The surface this nanobody covers on its target, a GntR family transcriptional regulator, is a patch of hydrophobic strand residues bordered by loops that offer backbone groups and charged side chains.

Target sequence: MPKQQYQALADELRKKIESGEWPPGTKLPSRSQLCKDYGVSDTVVGKAMMLLRATGLTETLEGVGVFVAERK

Starting nanobody: EVQLVESGGGLVQPGGSLTLSCAASGSTSGILLMAWYRQAPGKKRELVAGITSDGVLNYMDSVKGRFTISRDNAKNSVYLQMNSLRAEDTAVYYCAALAKLPNGLEIIYWGQGTLVTVSS

Here is the predicted structure of the unmutated complex.
Amino acid sequence: MPKQQYQALADELRKKIESGEWPPGTKLPSRSQLCKDYGVSDTVVGKAMMLLRATGLTETLEGVGVFVAERK
Amino acid sequence: EVQLVESGGGLVQPGGSLTLSCAASGSTSGILLMAWYRQAPGKKRELVAGITSDGVLNYMDSVKGRFTISRDNAKNSVYLQMNSLRAEDTAVYYCAALAKLPNGLEIIYWGQGTLVTVSS
């Protein structure tokens, strides 16, 4: 099956996390900024973010934002 | 780099009061917000209260009217006044600070935590 836009976006964000461009504890760009940076819809960003959270790469801190998870 | 030191935790009876303190040191000029989180055994960490550098307050619903967050900018400190404490408030309380780095990234710093036990 062809890769969905949200899977492609999640892969790109995972690469930034794994490369250390976004170190553990840093805040990810906002959803609106991700839409602008990657030329994708808010729905695509939301699904990508859900995948990153589900795989343990990011953590949501209520009241503050989405962060690169601390390494295990 | 920001260091956060919490204090004020302890054992208190239901209905009692405690004041938690969090002192920030190091590169504090970039701090955008400070907050208190808590984590009870077997539960996820949850936001208790937060205050932005421009004074915007946020509280979780279960603590509204009982807890008050405040800030002393001269001391780079935040305080959590906890009144009418209940057994369900028992947790390790963590201070957190969101800070902007010179490269534009924002990073969260954590204290080591202070234990609050509400028990008779």

The patch consists of target Leu61, Val64 and Phe67. The binder's CDR3 lies across it and along the target loop containing Gly25, Thr26 and Lys27, while binder framework residues Tyr37 and Leu47 meet target Glu62. Numbering is sequential along each chain and follows no antibody scheme.

Nothing here is measured in a laboratory: the structures are computed, and each effect is judged by how a prediction model rates the interface. Every variant is made from, and compared with, the best design so far, called the parent sequence.

## Variant 1: L33F/E106L

Binder Leu33, in CDR1, rests against target Val64. In CDR3, Glu106 lies against target Lys27, making a backbone hydrogen bond and a salt bridge. With both mutated, predicted binding is much weaker, and no reliable pose emerges. Losing the charge pair is a plausible cause, but its effect cannot be separated from that of the added ring.

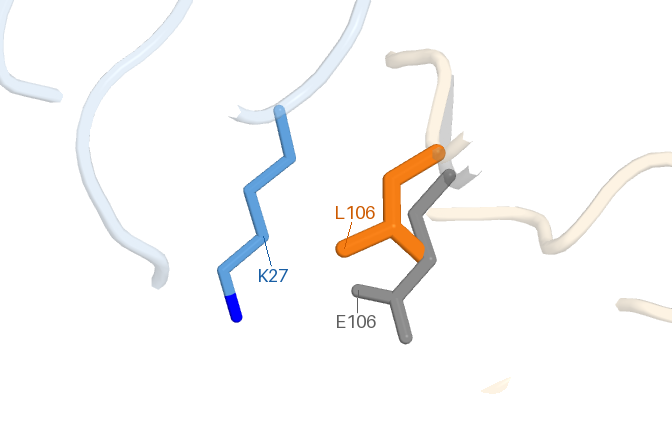
E106L, overlaid on the parent's pose near target Lys27, with the old side chain gray, the new one orange and the target blue. Here and below, any dashes link polar atoms that lie close in one sampled model; some don't hold up in repeat predictions, and the text doesn't count them.

## Variant 2: V56S/I107V

Val56, in the binder's CDR2, has no stable target contact, while Ile107 in CDR3 touches target Gly25 and Thr26. Predicted binding is essentially unchanged, so the parent sequence stays. Val107 still reaches Gly25, binder Leu105 picks up Thr26, and binder Arg45 loses its salt bridge to target Glu59. The shorter branched side chain seems sufficient at 107.

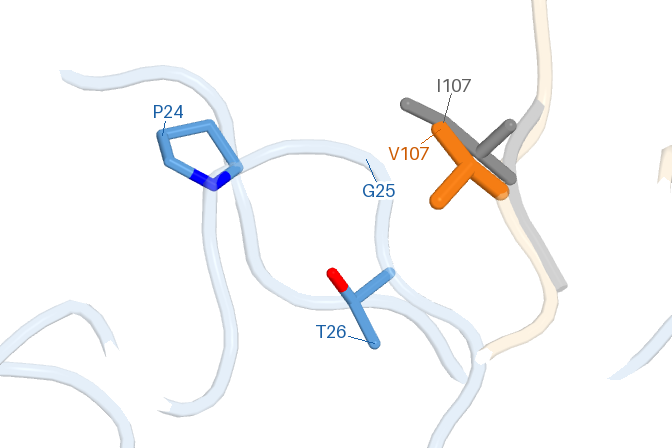
I107V beside target Pro24, Gly25 and Thr26.

## Variant 3: L33W/A99V

These mutations enlarge binder Leu33, which contacts target Val64, and Ala99, a CDR3 residue with no steady partner on the target. Predicted binding is stronger, and both are carried forward.

Trp33 keeps the Val64 contact and Val99 stays off the target. Binder Leu98, Glu106 and Ile107 lose packing against target Val64, Lys27 and Thr26, respectively. The contacts do not explain the gain, and neither mutation can be credited alone.

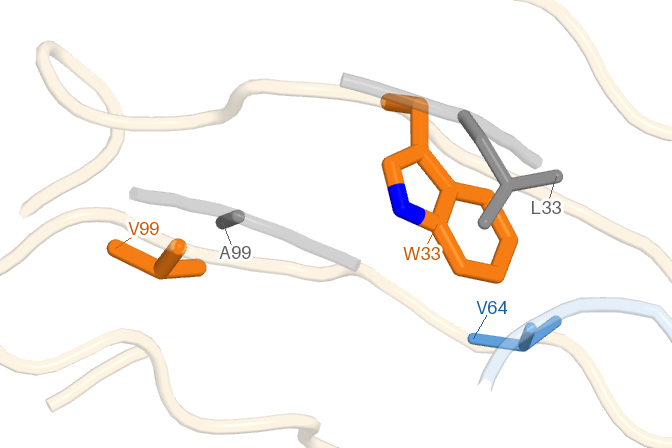
L33W and A99V with target Val64.

## Variant 4: E106T/I108N

Binder Glu106 bonds to the backbone of target Lys27. Ile108, also in CDR3, bonds to the backbone of target Gly25 and nestles against Gly25, Leu61 and Phe67. The pair of mutations sharply reduces predicted binding. The binder cannot be placed with confidence; a polar amide may suit the hydrophobic patch poorly, and threonine also removes the negative charge near Lys27.

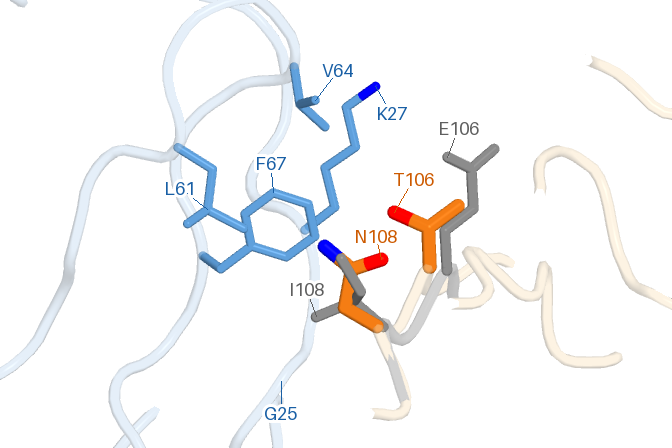
E106T/I108N overlaid on the parent's pose, with target Gly25, Lys27, Leu61, Val64 and Phe67.

## Variant 5: E106R

This mutation reverses the charge of binder Glu106, the backbone partner of target Lys27. Predicted binding is weaker. Arg106 keeps the hydrogen bond and lies against the lysine, bringing like charges together. Repulsion is the likely cost, since the backbone pairing survives.

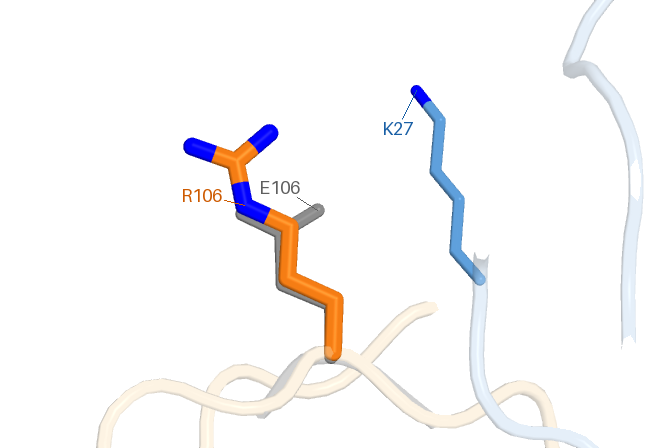
E106R next to target Lys27.

## Variant 6: T52N/V56S

Neither Thr52 nor Val56, both in the binder's CDR2, holds a steady contact with the target. Predicted binding is improved, and this variant becomes the parent sequence. Asn52 and Ser56 make no lasting contacts either, so the interface offers no explanation. V56S made no evident difference alongside I107V, but T52N is not tested alone, and the credit stays with the pair.

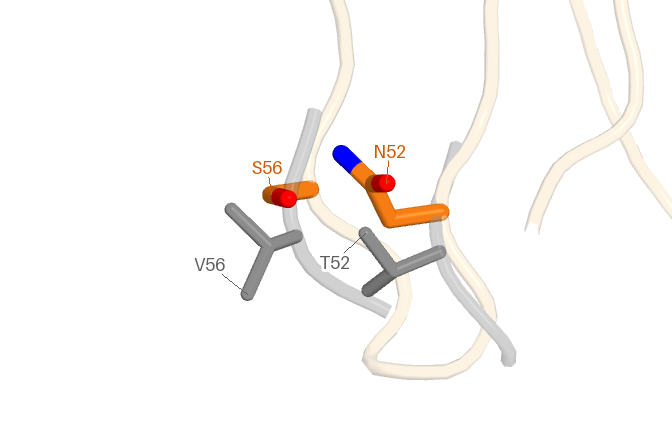
T52N and V56S, with no target residue near enough to draw.

## Variant 7: E106W

In the current parent, binder Glu106 makes both a backbone hydrogen bond and a salt bridge with target Lys27. Tryptophan here leaves predicted binding far weaker, with no dependable pose. The indole cannot pair with the lysine's charge, and its bulk may disturb the neighbouring backbones.

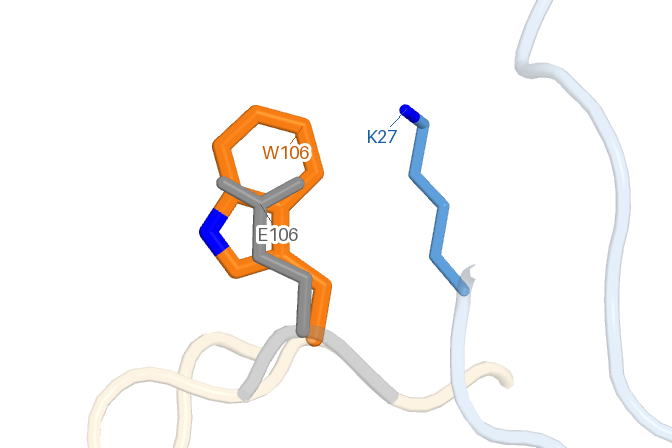
E106W with target Lys27.

## Variant 8: E106Y/I108F

Aromatic rings replace binder Glu106, the partner of target Lys27, and Ile108, which sits against target Gly25, Leu61 and Phe67. Predicted binding falls steeply, and the binder's placement is uncertain. The missing charge, crowding at the patch, or both could be responsible.

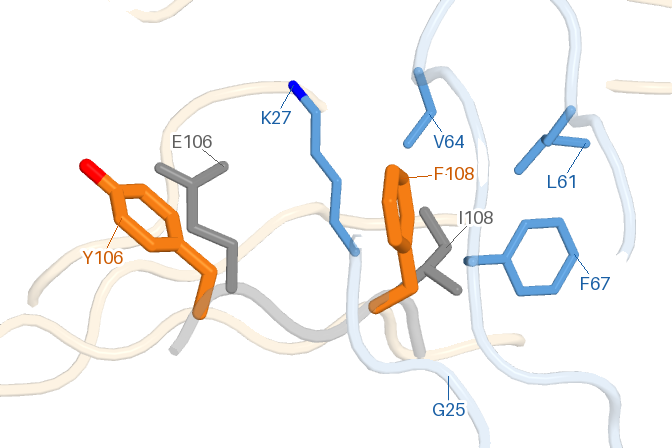
E106Y/I108F overlaid on the parent's pose, with target Gly25, Lys27, Leu61, Val64 and Phe67.

## Variant 9: L98F

Leu98, in the binder's CDR3, only grazes target Val64. With phenylalanine, predicted binding is much reduced. The ring reaches target Phe67, and binder Trp110 meets target Glu70. However, binder Ile108 leaves target Leu61, and binder Tyr37 loses its hydrogen bond to the target's Glu62 backbone. The larger residue probably makes its contact by shifting the surrounding interface.

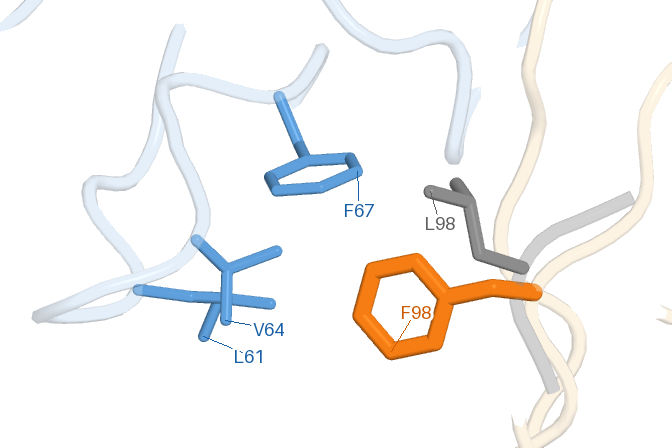
L98F near target Leu61, Val64 and Phe67.

## Variant 10: I108R

A long, charged side chain replaces binder Ile108 against target Gly25, Leu61 and Phe67. The result is far weaker predicted binding.

Arg108 keeps the backbone bond and the Phe67 contact, and forms salt bridges with target Glu59 and Glu70. Its packing against Gly25 and Leu61 is gone, as are the binder's Tyr37 hydrogen bond and Glu106 salt bridge. New charge pairs apparently cannot replace a close hydrophobic fit.

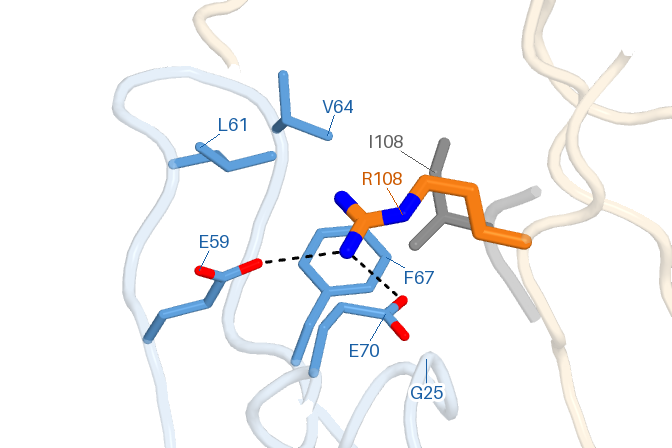
I108R with target Gly25, Glu59, Leu61, Val64, Phe67 and Glu70.

## Variant 11: I108Y

Binder Ile108, lodged among target Gly25, Leu61 and Phe67, now becomes tyrosine. Predicted binding is greatly reduced. There is no trustworthy pose to inspect, but a long, flat ring with a hydroxyl may not fit where a compact aliphatic group does.

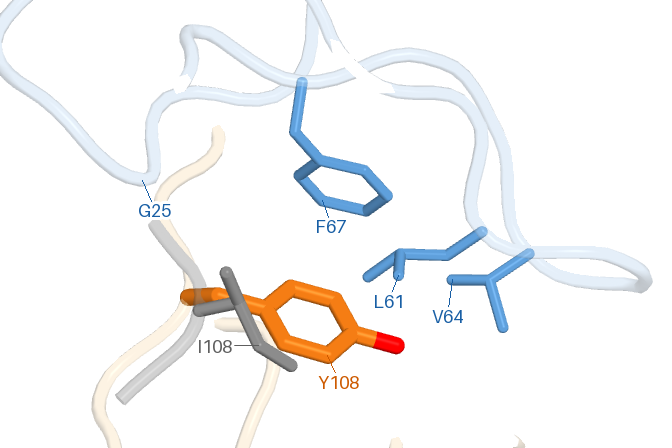
I108Y with target Gly25, Leu61, Val64 and Phe67.

## Variant 12: I107T

Binder Ile107 leans on target Gly25, and threonine keeps its branching while adding a hydroxyl. This weakens predicted binding. Thr107 only brushes target Gly25 and Thr26. Since the similarly sized valine is tolerated in variant 2, polarity is a likelier cause than size.

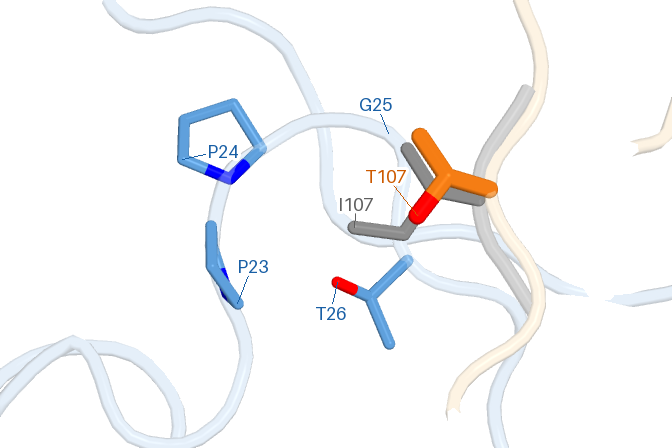
I107T beside target Pro23, Pro24, Gly25 and Thr26.

## Variant 13: L98Y

Tyrosine replaces binder Leu98, which has only a glancing contact with target Val64. Predicted binding is reduced, though less than with phenylalanine. The ring again reaches target Phe67, while the binder's Tyr37 hydrogen bond and Glu106 salt bridge disappear. Both aromatic substitutions suggest that extra bulk here unsettles contacts elsewhere.

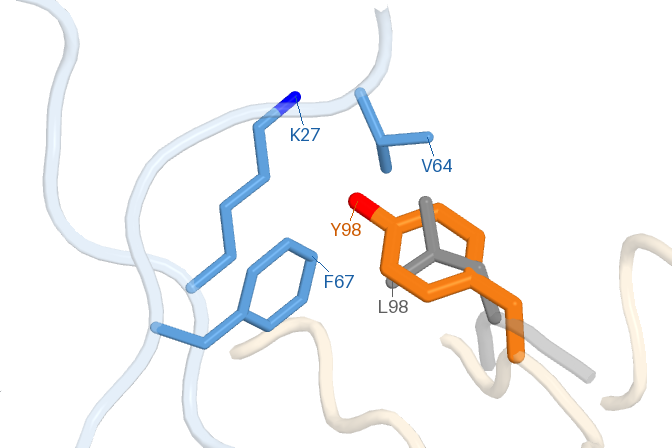
L98Y near target Lys27, Val64 and Phe67.

## Variant 14: W33N

Binder Trp33, which lies on target Val64, becomes a small polar residue. Predicted binding is about the same, and the parent keeps tryptophan.

Asn33 has no stable target contact, so the large ring seems dispensable. The binder's Tyr37 hydrogen bond, its Glu106 salt bridge and its Ile108 contact with target Leu61 also vanish without evident cost. This is a reason for caution in blaming any single lost contact for other outcomes.

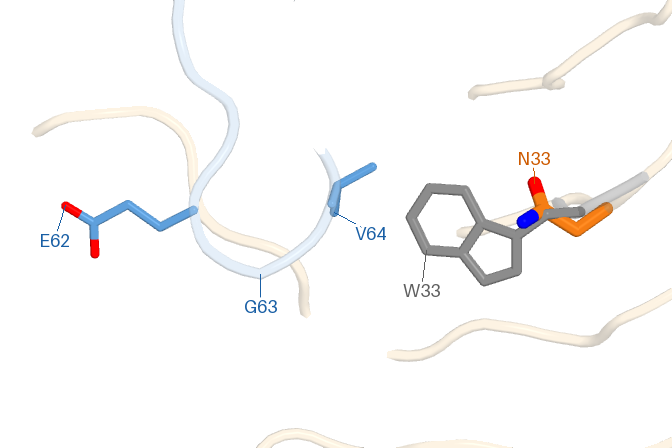
W33N with target Glu62, Gly63 and Val64.

## Variant 15: N58K

Asn58, in the binder's CDR2, has no steady contact with the target. Lysine gives stronger predicted binding and joins the parent sequence. Lys58 lies against target Glu62 and forms a salt bridge with it, while binder Trp33 and Ile108 lose contact with target Val64 and Phe67, respectively. The gain probably comes from a side chain long enough to bring a positive charge to the acidic loop residue.

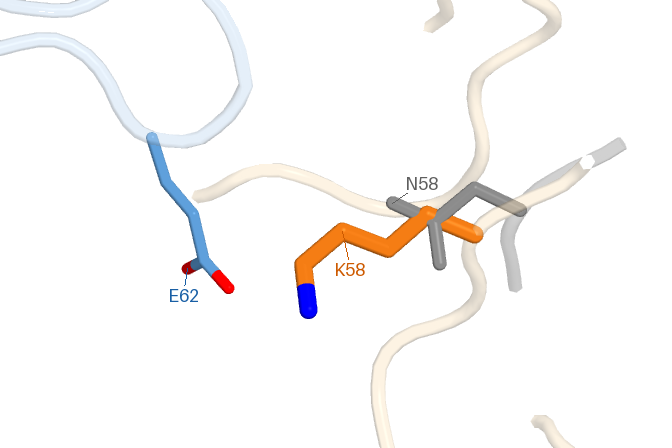
N58K with target Glu62.

## Variant 16: I108T

Binder Ile108 now touches target Gly25 and Leu61, and still bonds to the Gly25 backbone. Changing it to threonine makes predicted binding much weaker. Thr108 retains the hydrogen bond but none of the packing, which suggests that backbone pairing needs the support of a hydrophobic side chain here.

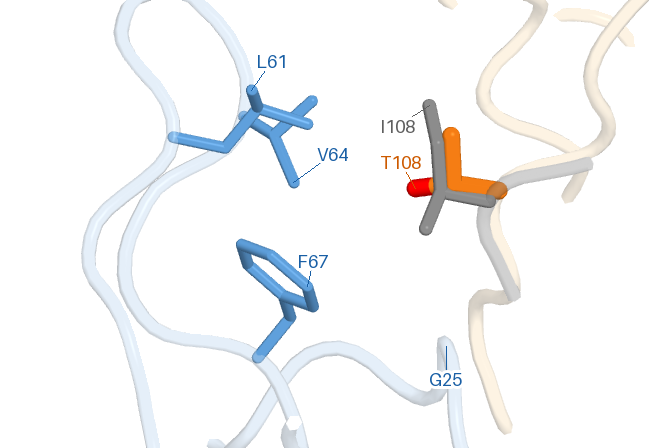
I108T with target Gly25, Leu61, Val64 and Phe67.

## Variant 17: I107V

Binder Ile107, against target Gly25, is shortened by one carbon, this time with no accompanying mutation. Predicted binding holds about level, and isoleucine stays. Val107 preserves the contact, supporting the idea that nonpolar character matters more here than the extra carbon.

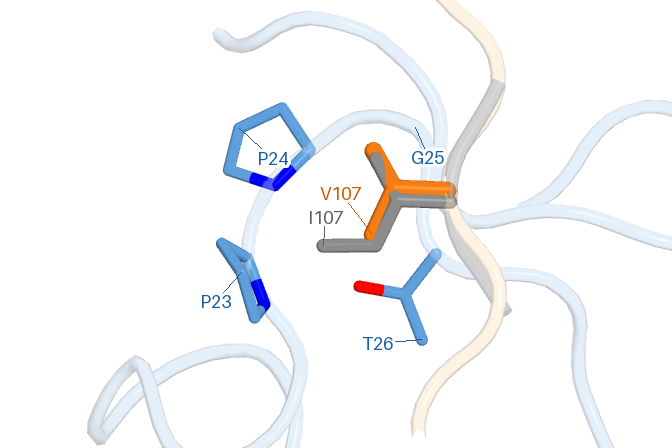
I107V beside target Pro23, Pro24, Gly25 and Thr26.

## Variant 18: I108W

The largest aromatic side chain takes the place of binder Ile108 against target Gly25 and Leu61. Predicted binding drops sharply, and no convincing pose is found. As with tyrosine, the likely problem is shape: a hydrophobic residue must also fit the available space.

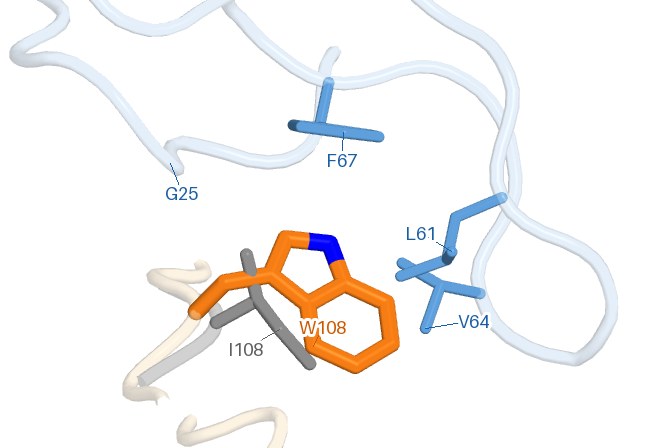
I108W overlaid on the parent's pose, with target Gly25, Leu61, Val64 and Phe67.

## What this target wants from a binder

The best design is variant 15, which carries L33W/T52N/V56S/N58K/A99V. Its predicted binding is much stronger than that of the start, and its interface is modelled with moderate confidence.

Final sequence: EVQLVESGGGLVQPGGSLTLSCAASGSTSGILWMAWYRQAPGKKRELVAGINSDGSLKYMDSVKGRFTISRDNAKNSVYLQMNSLRAEDTAVYYCAALVKLPNGLEIIYWGQGTLVTVSS

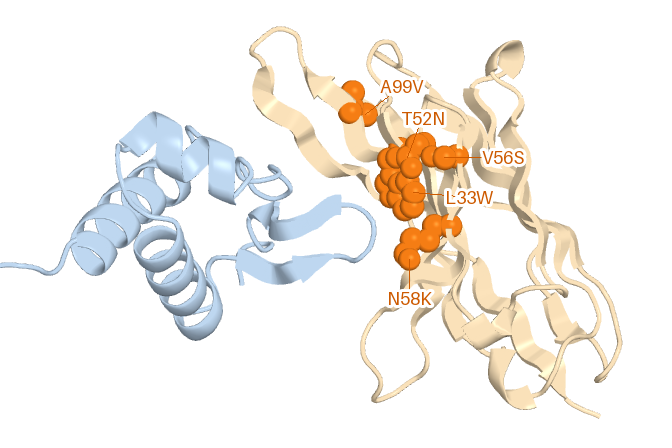
The whole final complex, with the target pale blue, the binder pale orange and side chains that differ from the start as orange spheres.

The predictions favor a CDR3 whose residues 106 and 108 pair with the backbone of target Lys27 and Gly25. At binder position 108 they favor isoleucine, packed against target Leu61; every variant with a polar, charged or aromatic replacement fares far worse. At 106 they favor glutamate, which complements Lys27, over positive or bulky side chains. Between them, position 107 accepts isoleucine or valine better than threonine, and nearby position 98 does better with leucine than with an aromatic ring.

Around this core, the modelled binder framework holds target Leu61 and Glu62 through Tyr37, Leu47 and Trp110, and lysine at binder position 58 adds a favorable charge pair with Glu62. Binder position 33 accepts either tryptophan or asparagine, while the mutations at 52, 56 and 99 have no individually established role. Overall, the predictions favor matching charges at the target's loops and keeping compact aliphatic side chains over its hydrophobic patch, with no added rings at 98 or 108 and no polarity at 108.